Student: The target is an EthD domain-containing protein from Schizophyllaceae: MSDGKSAPGSLRKDRVRMAILVKRRKDMSYDEFADYWLNHHAKVFMSTRIVHKCLLRYEQMHISSSTAKAWNELKGIPITGFDGIAMFEAESYQDIQEMWDSEEYQTVIYPDELQFVDHEGSQVLPLDLWLGFDHTRFTTKAKL

The starting binder is a nanobody: EVQLVESGGGLVQAGGSLRLSCVASGITLGDRALAWYRQPPGNERDWVATILDERTYYADSVKGRFTVSRDNAKNTLYLQMNSLEPEDTATYYCWDGESKIWGQGTLVTVSS

Structure prediction before any mutation:
């Protein structure tokens, strides 16, 4: 087990995360975007060797629209303008750069992104990580 | 057990053609993502071509000369290589994106 917990005040040095705050194409509904991302783009992304070589983890974080709307109506919590988050985890930013710069990514994955992503409206966040705890790695607790 | 077996490599003169085959067992190719990679002597494995559903993708170095295709009735992936150049000399591998399994490779040598 590489690390289940980081020391207080110490960011991890053995991995990084990159979050992509995704904005959908202006001509797509949210449902069309979410379906393409989950059912078509995920297949394209997972199919390339380069992503398995360069990444430790890939996650798609789809907005729970019903929950977001309910919280906005009940508590006034603002609704985000972004449509989802793609999360990459890697040992280094250089690994993510290698993935993005690869001919395989640029030829296979990037053109598929153009089918559903508004790149100008999307944001890239390089992130350092502090892990306070992760109860899911040890399966020490039933769901509360 | 998933296996991929490449064949069709050999020695060919520059300007010549070869067709590589990759026969799959233990899986049905169907609409899976399949790809060819090549490893030139003393170098890393480079991406050559991908087929996904009905779409095909090629590295710039082979575009217009190589064609990837599949025959689901024969459970076989093909790479048609035309106008071969000495720089195409490599061991060619097929790769299945879903199982992440490589074949054993087939050597292509292009002489000038």
């Amino acid at each position: 087990m590489s690390d289940g917990k980081s020391a207080p005040g110490s960011l991890r040095k053995d991995r990084v995360r990159m979050a992509i705050l995704v904005k959908r194409r202006k001509d797509m509904s949210y449902d069309e975007f979410a379906d393409y991302w989950l059912n078509h783009h995920a297949k394209v992304f997972m199919s390339t060797r380069i992503v398995h070589k360069c990444l430790l983890r890939y996650e798609q974080m789809h907005i729970s629209s019903s929950t977001a709307k309910a919280w906005n109506e009940l508590k006034g919590i603002p609704i985000t303008g972004f449509d989802g988050i793609a999360m990459f985890e890697a040992e280094s930013y250089q690994d993510i750069q290698e993935m993005w710069d690869s001919e395989e990514y640029q030829t296979v994955i990037y053109p598929d992104e153009l089918q559903f992503v508004d790149h100008e409206g999307s944001q890239v966040l390089p992130l350092d990580l502090w892990l306070g705890f992760d109860h899911t790695r040890f399966t020490t607790k039933a769901k509360l | 057990e998933v296996q991929l077996v490449e064949s069709g490599g050999g020695l060919v003169q520059a300007g010549g053609s070869l067709r590589l085959s990759c026969v799959a067992s233990g899986i049905t190719l169907g609409d899976r993502a399949l790809a060819w990679y090549r490893q030139p002597p003393g170098n890393e494995r480079d991406w050559v071509a991908t087929i996904l559903d009905e779409r095909t993708y090629y590295a710039d170095s082979v575009k217009g000369r190589f064609t990837v295709s599949r025959d689901n009735a024969k459970n076989t992936l093909y790479l048609q290589m035309n106008s071969l150049e000495p720089e195409d000399t490599a061991t060619y591998y097929c790769w299945d994106g879903e199982s992440k399994i490589w074949g054993q490779g087939t050597l292509v040598t292009v002489s000038s």

How does it sit?

Tutor: Every structure and binding effect here is a computational prediction, with no measurement behind it. Numbering runs sequentially along each chain, without an antibody scheme.

The nanobody covers a mostly helical patch. Its framework residue Trp47 rests on the target's Glu103, Glu104, Thr107 and Val108, while its Tyr37 hydrogen-bonds to Glu104 and the backbone of Arg49. CDR1 reaches target Lys43 and Ser47, CDR2 spans Lys43, Val44, Thr107, Val108 and Asp112, and CDR3 meets Arg49 and His52. This design is our first baseline.

Student: The first step changes Ala33 in CDR1, which lies against target Ser47. What's the verdict on A33L?

Tutor: Unfavorable: much weaker predicted binding. No reliable binding position emerges, which suggests that leucine needs more room than this spot offers.

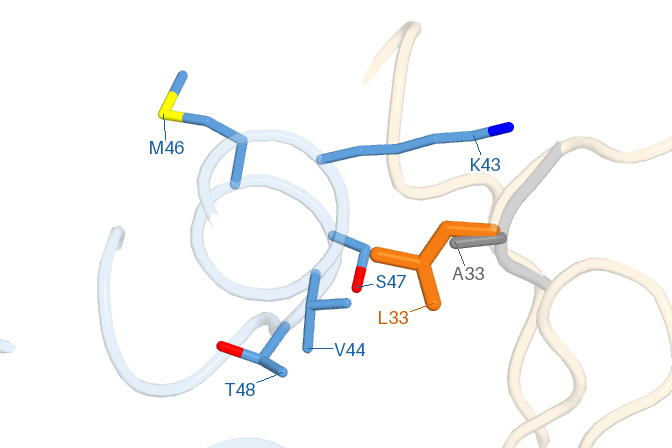
A33L laid onto the earlier pose, with the old side chain gray, the new one orange and target residues, including Ser47, blue. Only one of the repeated predictions is pictured each time, with dashes for its possible hydrogen bonds; the text goes by what most predictions agree on, which may be fewer bonds.

Student: Tyr57 in CDR2 rests on target Thr107 and Val108. Is the Y57W variant expected to bind less well than the baseline?

Tutor: No, better binding is expected, and this becomes the baseline. Tryptophan meets the same residues, and its broader ring probably covers their methyl groups more fully. The gain comes despite a lost salt bridge between binder Asp53 and target Lys43.

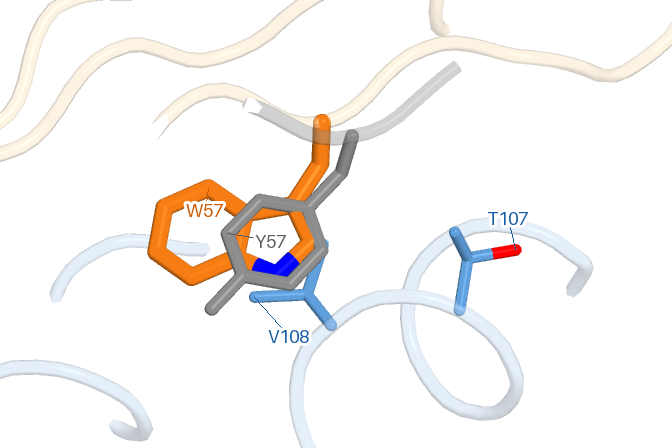
Y57W beside target Thr107 and Val108.

Student: Trp57 now covers that pair. Is W57F worse than the baseline?

Tutor: Yes, it's predicted to be worse. Phenylalanine still touches both residues but, like tyrosine, offers a smaller ring, so surface area seems to matter.

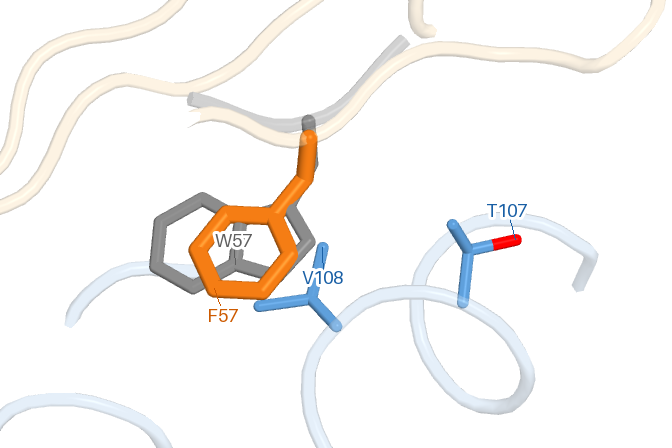
W57F beside target Thr107 and Val108.

Student: Next door, binder Tyr58 only grazes target Thr107. Is Y58A predicted to bind more weakly or more strongly?

Tutor: More weakly, by the prediction. Alanine grazes Thr107 too, so the contacts don't explain the loss. Perhaps tyrosine helps hold CDR2 in shape.

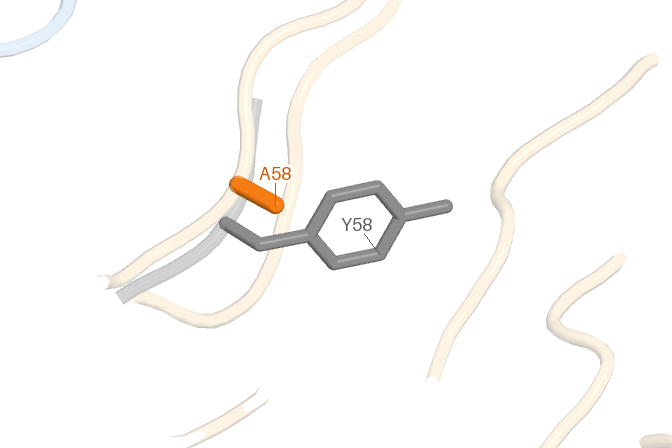
Y58A, with no target residue near enough to be drawn.

Student: Trp95 in CDR3 lies against target Thr48, Arg49 and His52. Does W95E improve or worsen predicted binding?

Tutor: It's expected to worsen it greatly, and the binder finds no dependable placement. Glutamate might seem a partner for arginine, but it probably can't replace a broad ring's packing.

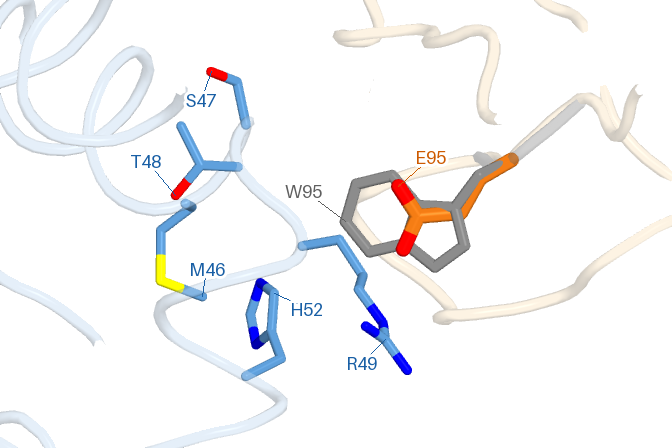
W95E laid onto the earlier pose, near target Thr48, Arg49 and His52.

Student: So Trp95 stays on those residues. What's the verdict on W95D?

Tutor: Unfavorable: far weaker computed binding, again with an uncertain pose. Both acids remove the aromatic surface and add a charge that is costly to bury, and either effect could be responsible.

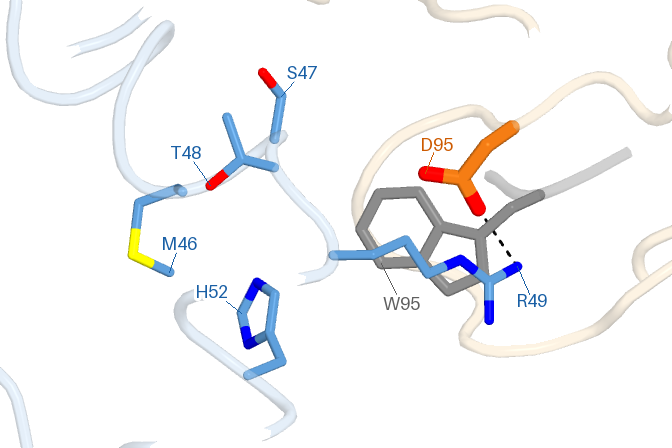
W95D near target Thr48, Arg49 and His52.

Student: Arg55 in CDR2 forms a salt bridge with target Asp112. Would R55Q be expected to bind less well than the baseline?

Tutor: Yes, it's predicted to bind much more weakly, with no convincing arrangement of the complex. Glutamine is shorter and neutral, so the missing charge pair is the likely cause.

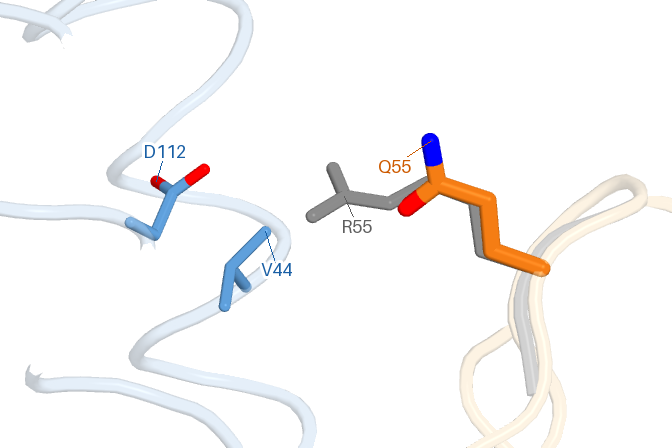
R55Q laid onto the earlier pose, near target Val44 and Asp112.

Student: Thr50 in CDR2 just brushes target Ser47 and Glu104. Is T50E worse than the baseline?

Tutor: Yes, far worse in the prediction. Glutamate presses against Ser47 and hydrogen-bonds to it, but also brings its negative charge near Glu104. Crowding, repulsion or both may outweigh the new bond.

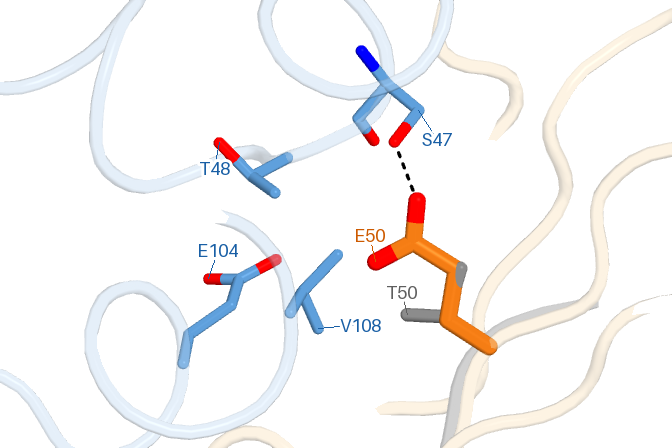
T50E near target Ser47 and Glu104.

Student: Gly97 in CDR3 makes only faint contact with target His52. Is G97A expected to bind more weakly or more strongly?

Tutor: More strongly, as modelled, so it joins Y57W in the baseline. Alanine settles against target Ser47. Its methyl group plausibly fills a small gap, and it may also steady the loop.

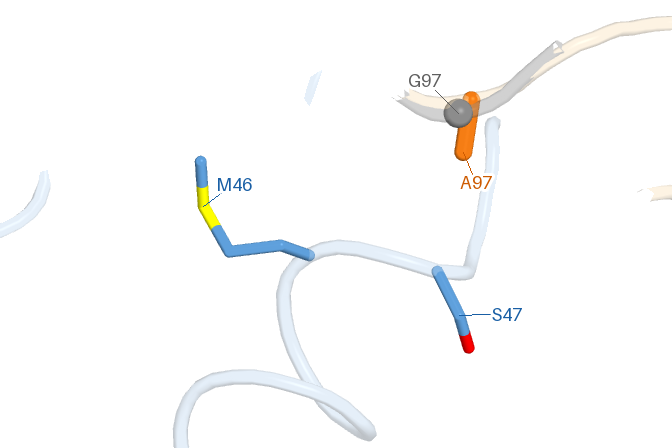
G97A beside target Met46 and Ser47.

Student: Binder Thr50 still brushes Ser47 and Glu104. Can you tell me whether T50D improves or worsens computed binding?

Tutor: Neither; the prediction looks neutral, and threonine stays. Aspartate contacts Glu104 despite their like charges, while binder Tyr37 loses its packing on Glu104 and its hydrogen bond to the Arg49 backbone. Since this shorter acid is tolerated, charge alone probably doesn't explain T50E.

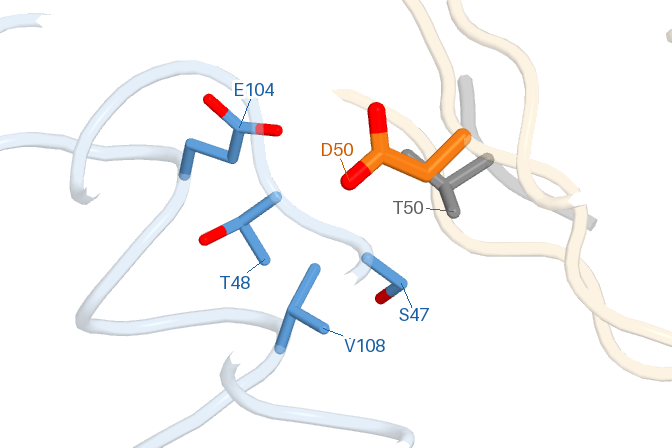
T50D near target Ser47 and Glu104.

Student: Ala59 in CDR2 hardly reaches target Glu103. What's the verdict on A59F?

Tutor: Unfavorable: much weaker predicted binding. The ring lies against Glu103, but the binder shifts. Its Asp60 loses a backbone hydrogen bond to Glu103, although their like charges also separate. The added bulk seems to push the binder out of position.

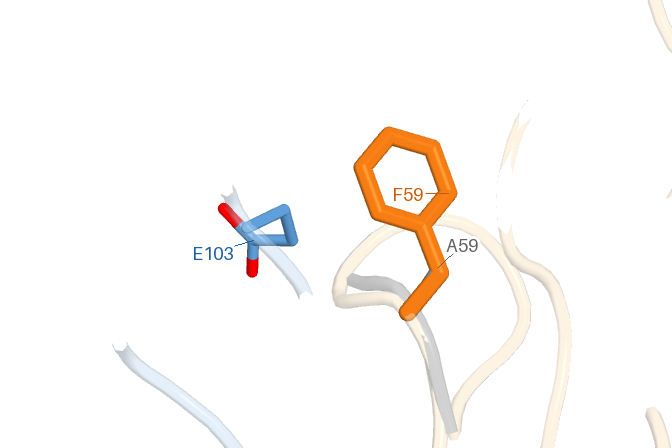
A59F beside target Glu103.

Student: Leu52 in CDR2 nestles against target Lys43 and Val44. Is L52D expected to bind less well?

Tutor: Yes, it's expected to bind far more weakly, and no trustworthy pose appears. Leucine probably suits the valine and the hydrocarbon stem of the lysine, packing that aspartate can't supply.

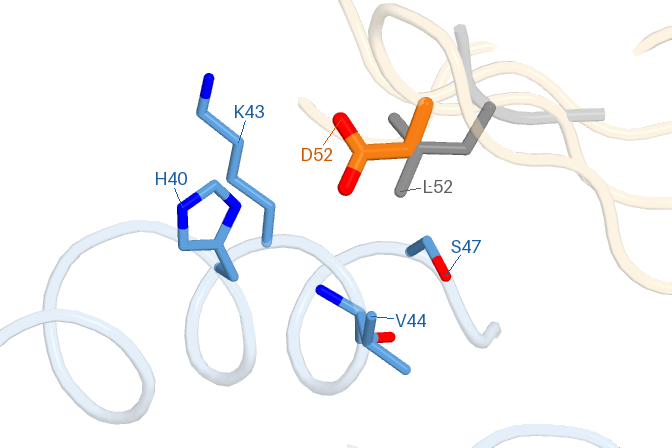
L52D near target Lys43 and Val44.

Student: With Leu52 still on Lys43 and Val44, is the L52Y variant worse than the baseline?

Tutor: Yes, it's computed to be far worse. The binder moves, and tyrosine keeps no consistent contact with the target. Its rigid ring may not fit where leucine does.

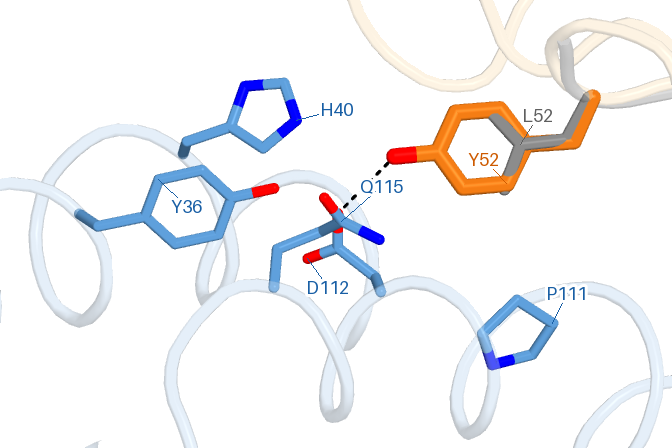
L52Y with the old binder laid onto the new pose, near target Tyr36, His40, Pro111, Asp112 and Gln115.

Student: Binder Ala97 sits against target Ser47. Would A97T be expected to bind more weakly or more strongly?

Tutor: Much more weakly, according to the prediction. Threonine also meets Ser47, so the contacts give no clear reason. A branched, polar side chain may be awkward in a space that suits a methyl group.

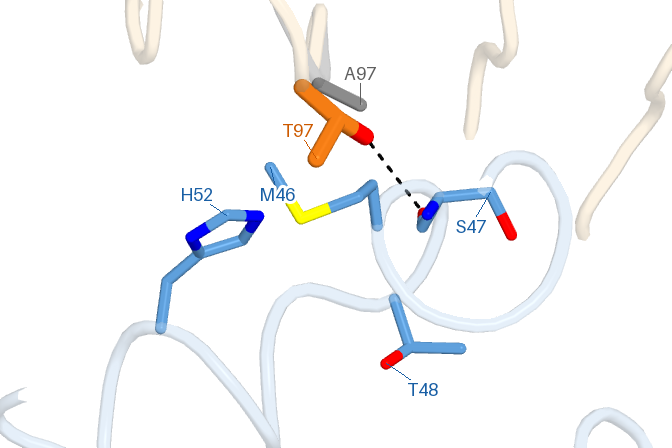
A97T near target Ser47 and His52.

Student: This step returns to binder Thr50 and its light contact with Ser47 and Glu104. Does T50R improve or worsen modelled binding?

Tutor: It's predicted to worsen it sharply, leaving the placement unresolved even though arginine could complement Glu104. Long side chains of either charge fare badly here while aspartate is tolerated, which points to limited space.

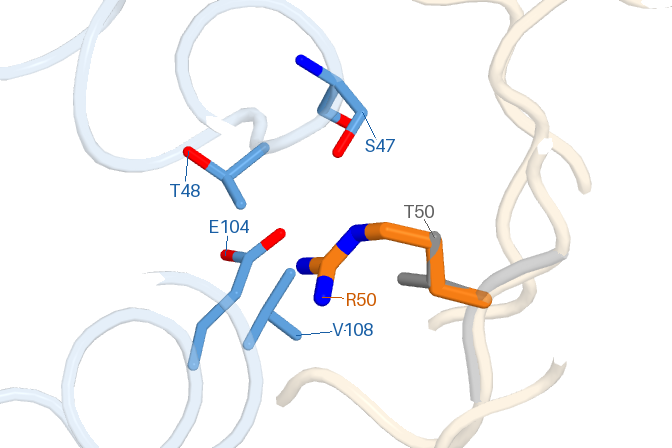
T50R laid onto the earlier pose, near target Ser47 and Glu104.

Student: Back at binder Leu52, against Lys43 and Val44, what's the verdict on L52F?

Tutor: Unfavorable: much weaker expected binding, with no reliable pose. Phenylalanine is hydrophobic yet fares badly like tyrosine, so leucine's size and shape appear to matter as well.

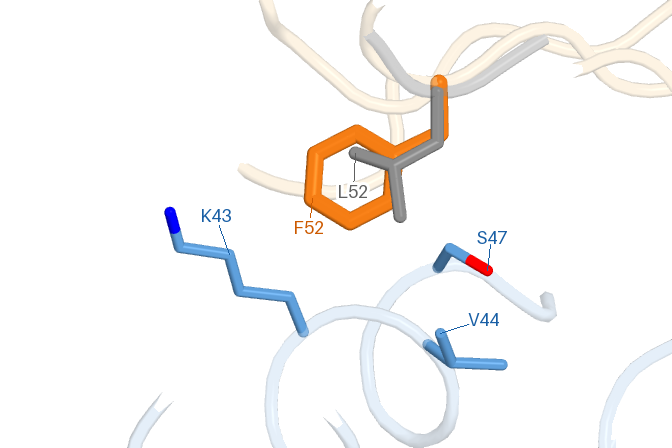
L52F laid onto the earlier pose, near target Lys43, Val44 and Ser47.

Student: Which design comes out best overall?

Tutor: The one carrying Y57W/G97A, which has a confidently modelled interface and is predicted to bind far better than the start: EVQLVESGGGLVQAGGSLRLSCVASGITLGDRALAWYRQPPGNERDWVATILDERTWYADSVKGRFTVSRDNAKNTLYLQMNSLEPEDTATYYCWDAESKIWGQGTLVTVSS

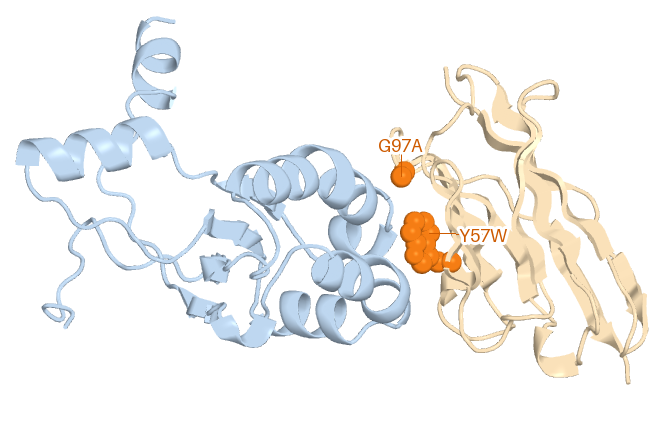
The whole final complex, with the target pale blue, the binder pale orange and the Y57W/G97A side chains as orange spheres.

Student: So what does this target want from a binder?

Tutor: The predictions favor broad aromatic rings at two binder positions: Trp57 over target Thr107 and Val108, and Trp95 against Thr48, Arg49 and His52. They also favor aliphatic Leu52 on target Lys43 and Val44, positive Arg55 opposite Asp112, and small Ala33 and Ala97 against Ser47. Binder Tyr37, Trp47, Asp60, Lys100 and Trp102 complete the modelled interface, though no mutation tests them.

The predictions disfavor acids at binder positions 52 and 95, aromatic rings at 52, long charged side chains at 50, and extra bulk at 33, 59 or 97 beyond alanine. They also argue against removing Arg55's charge or trimming Tyr58, even though that tyrosine scarcely meets the target.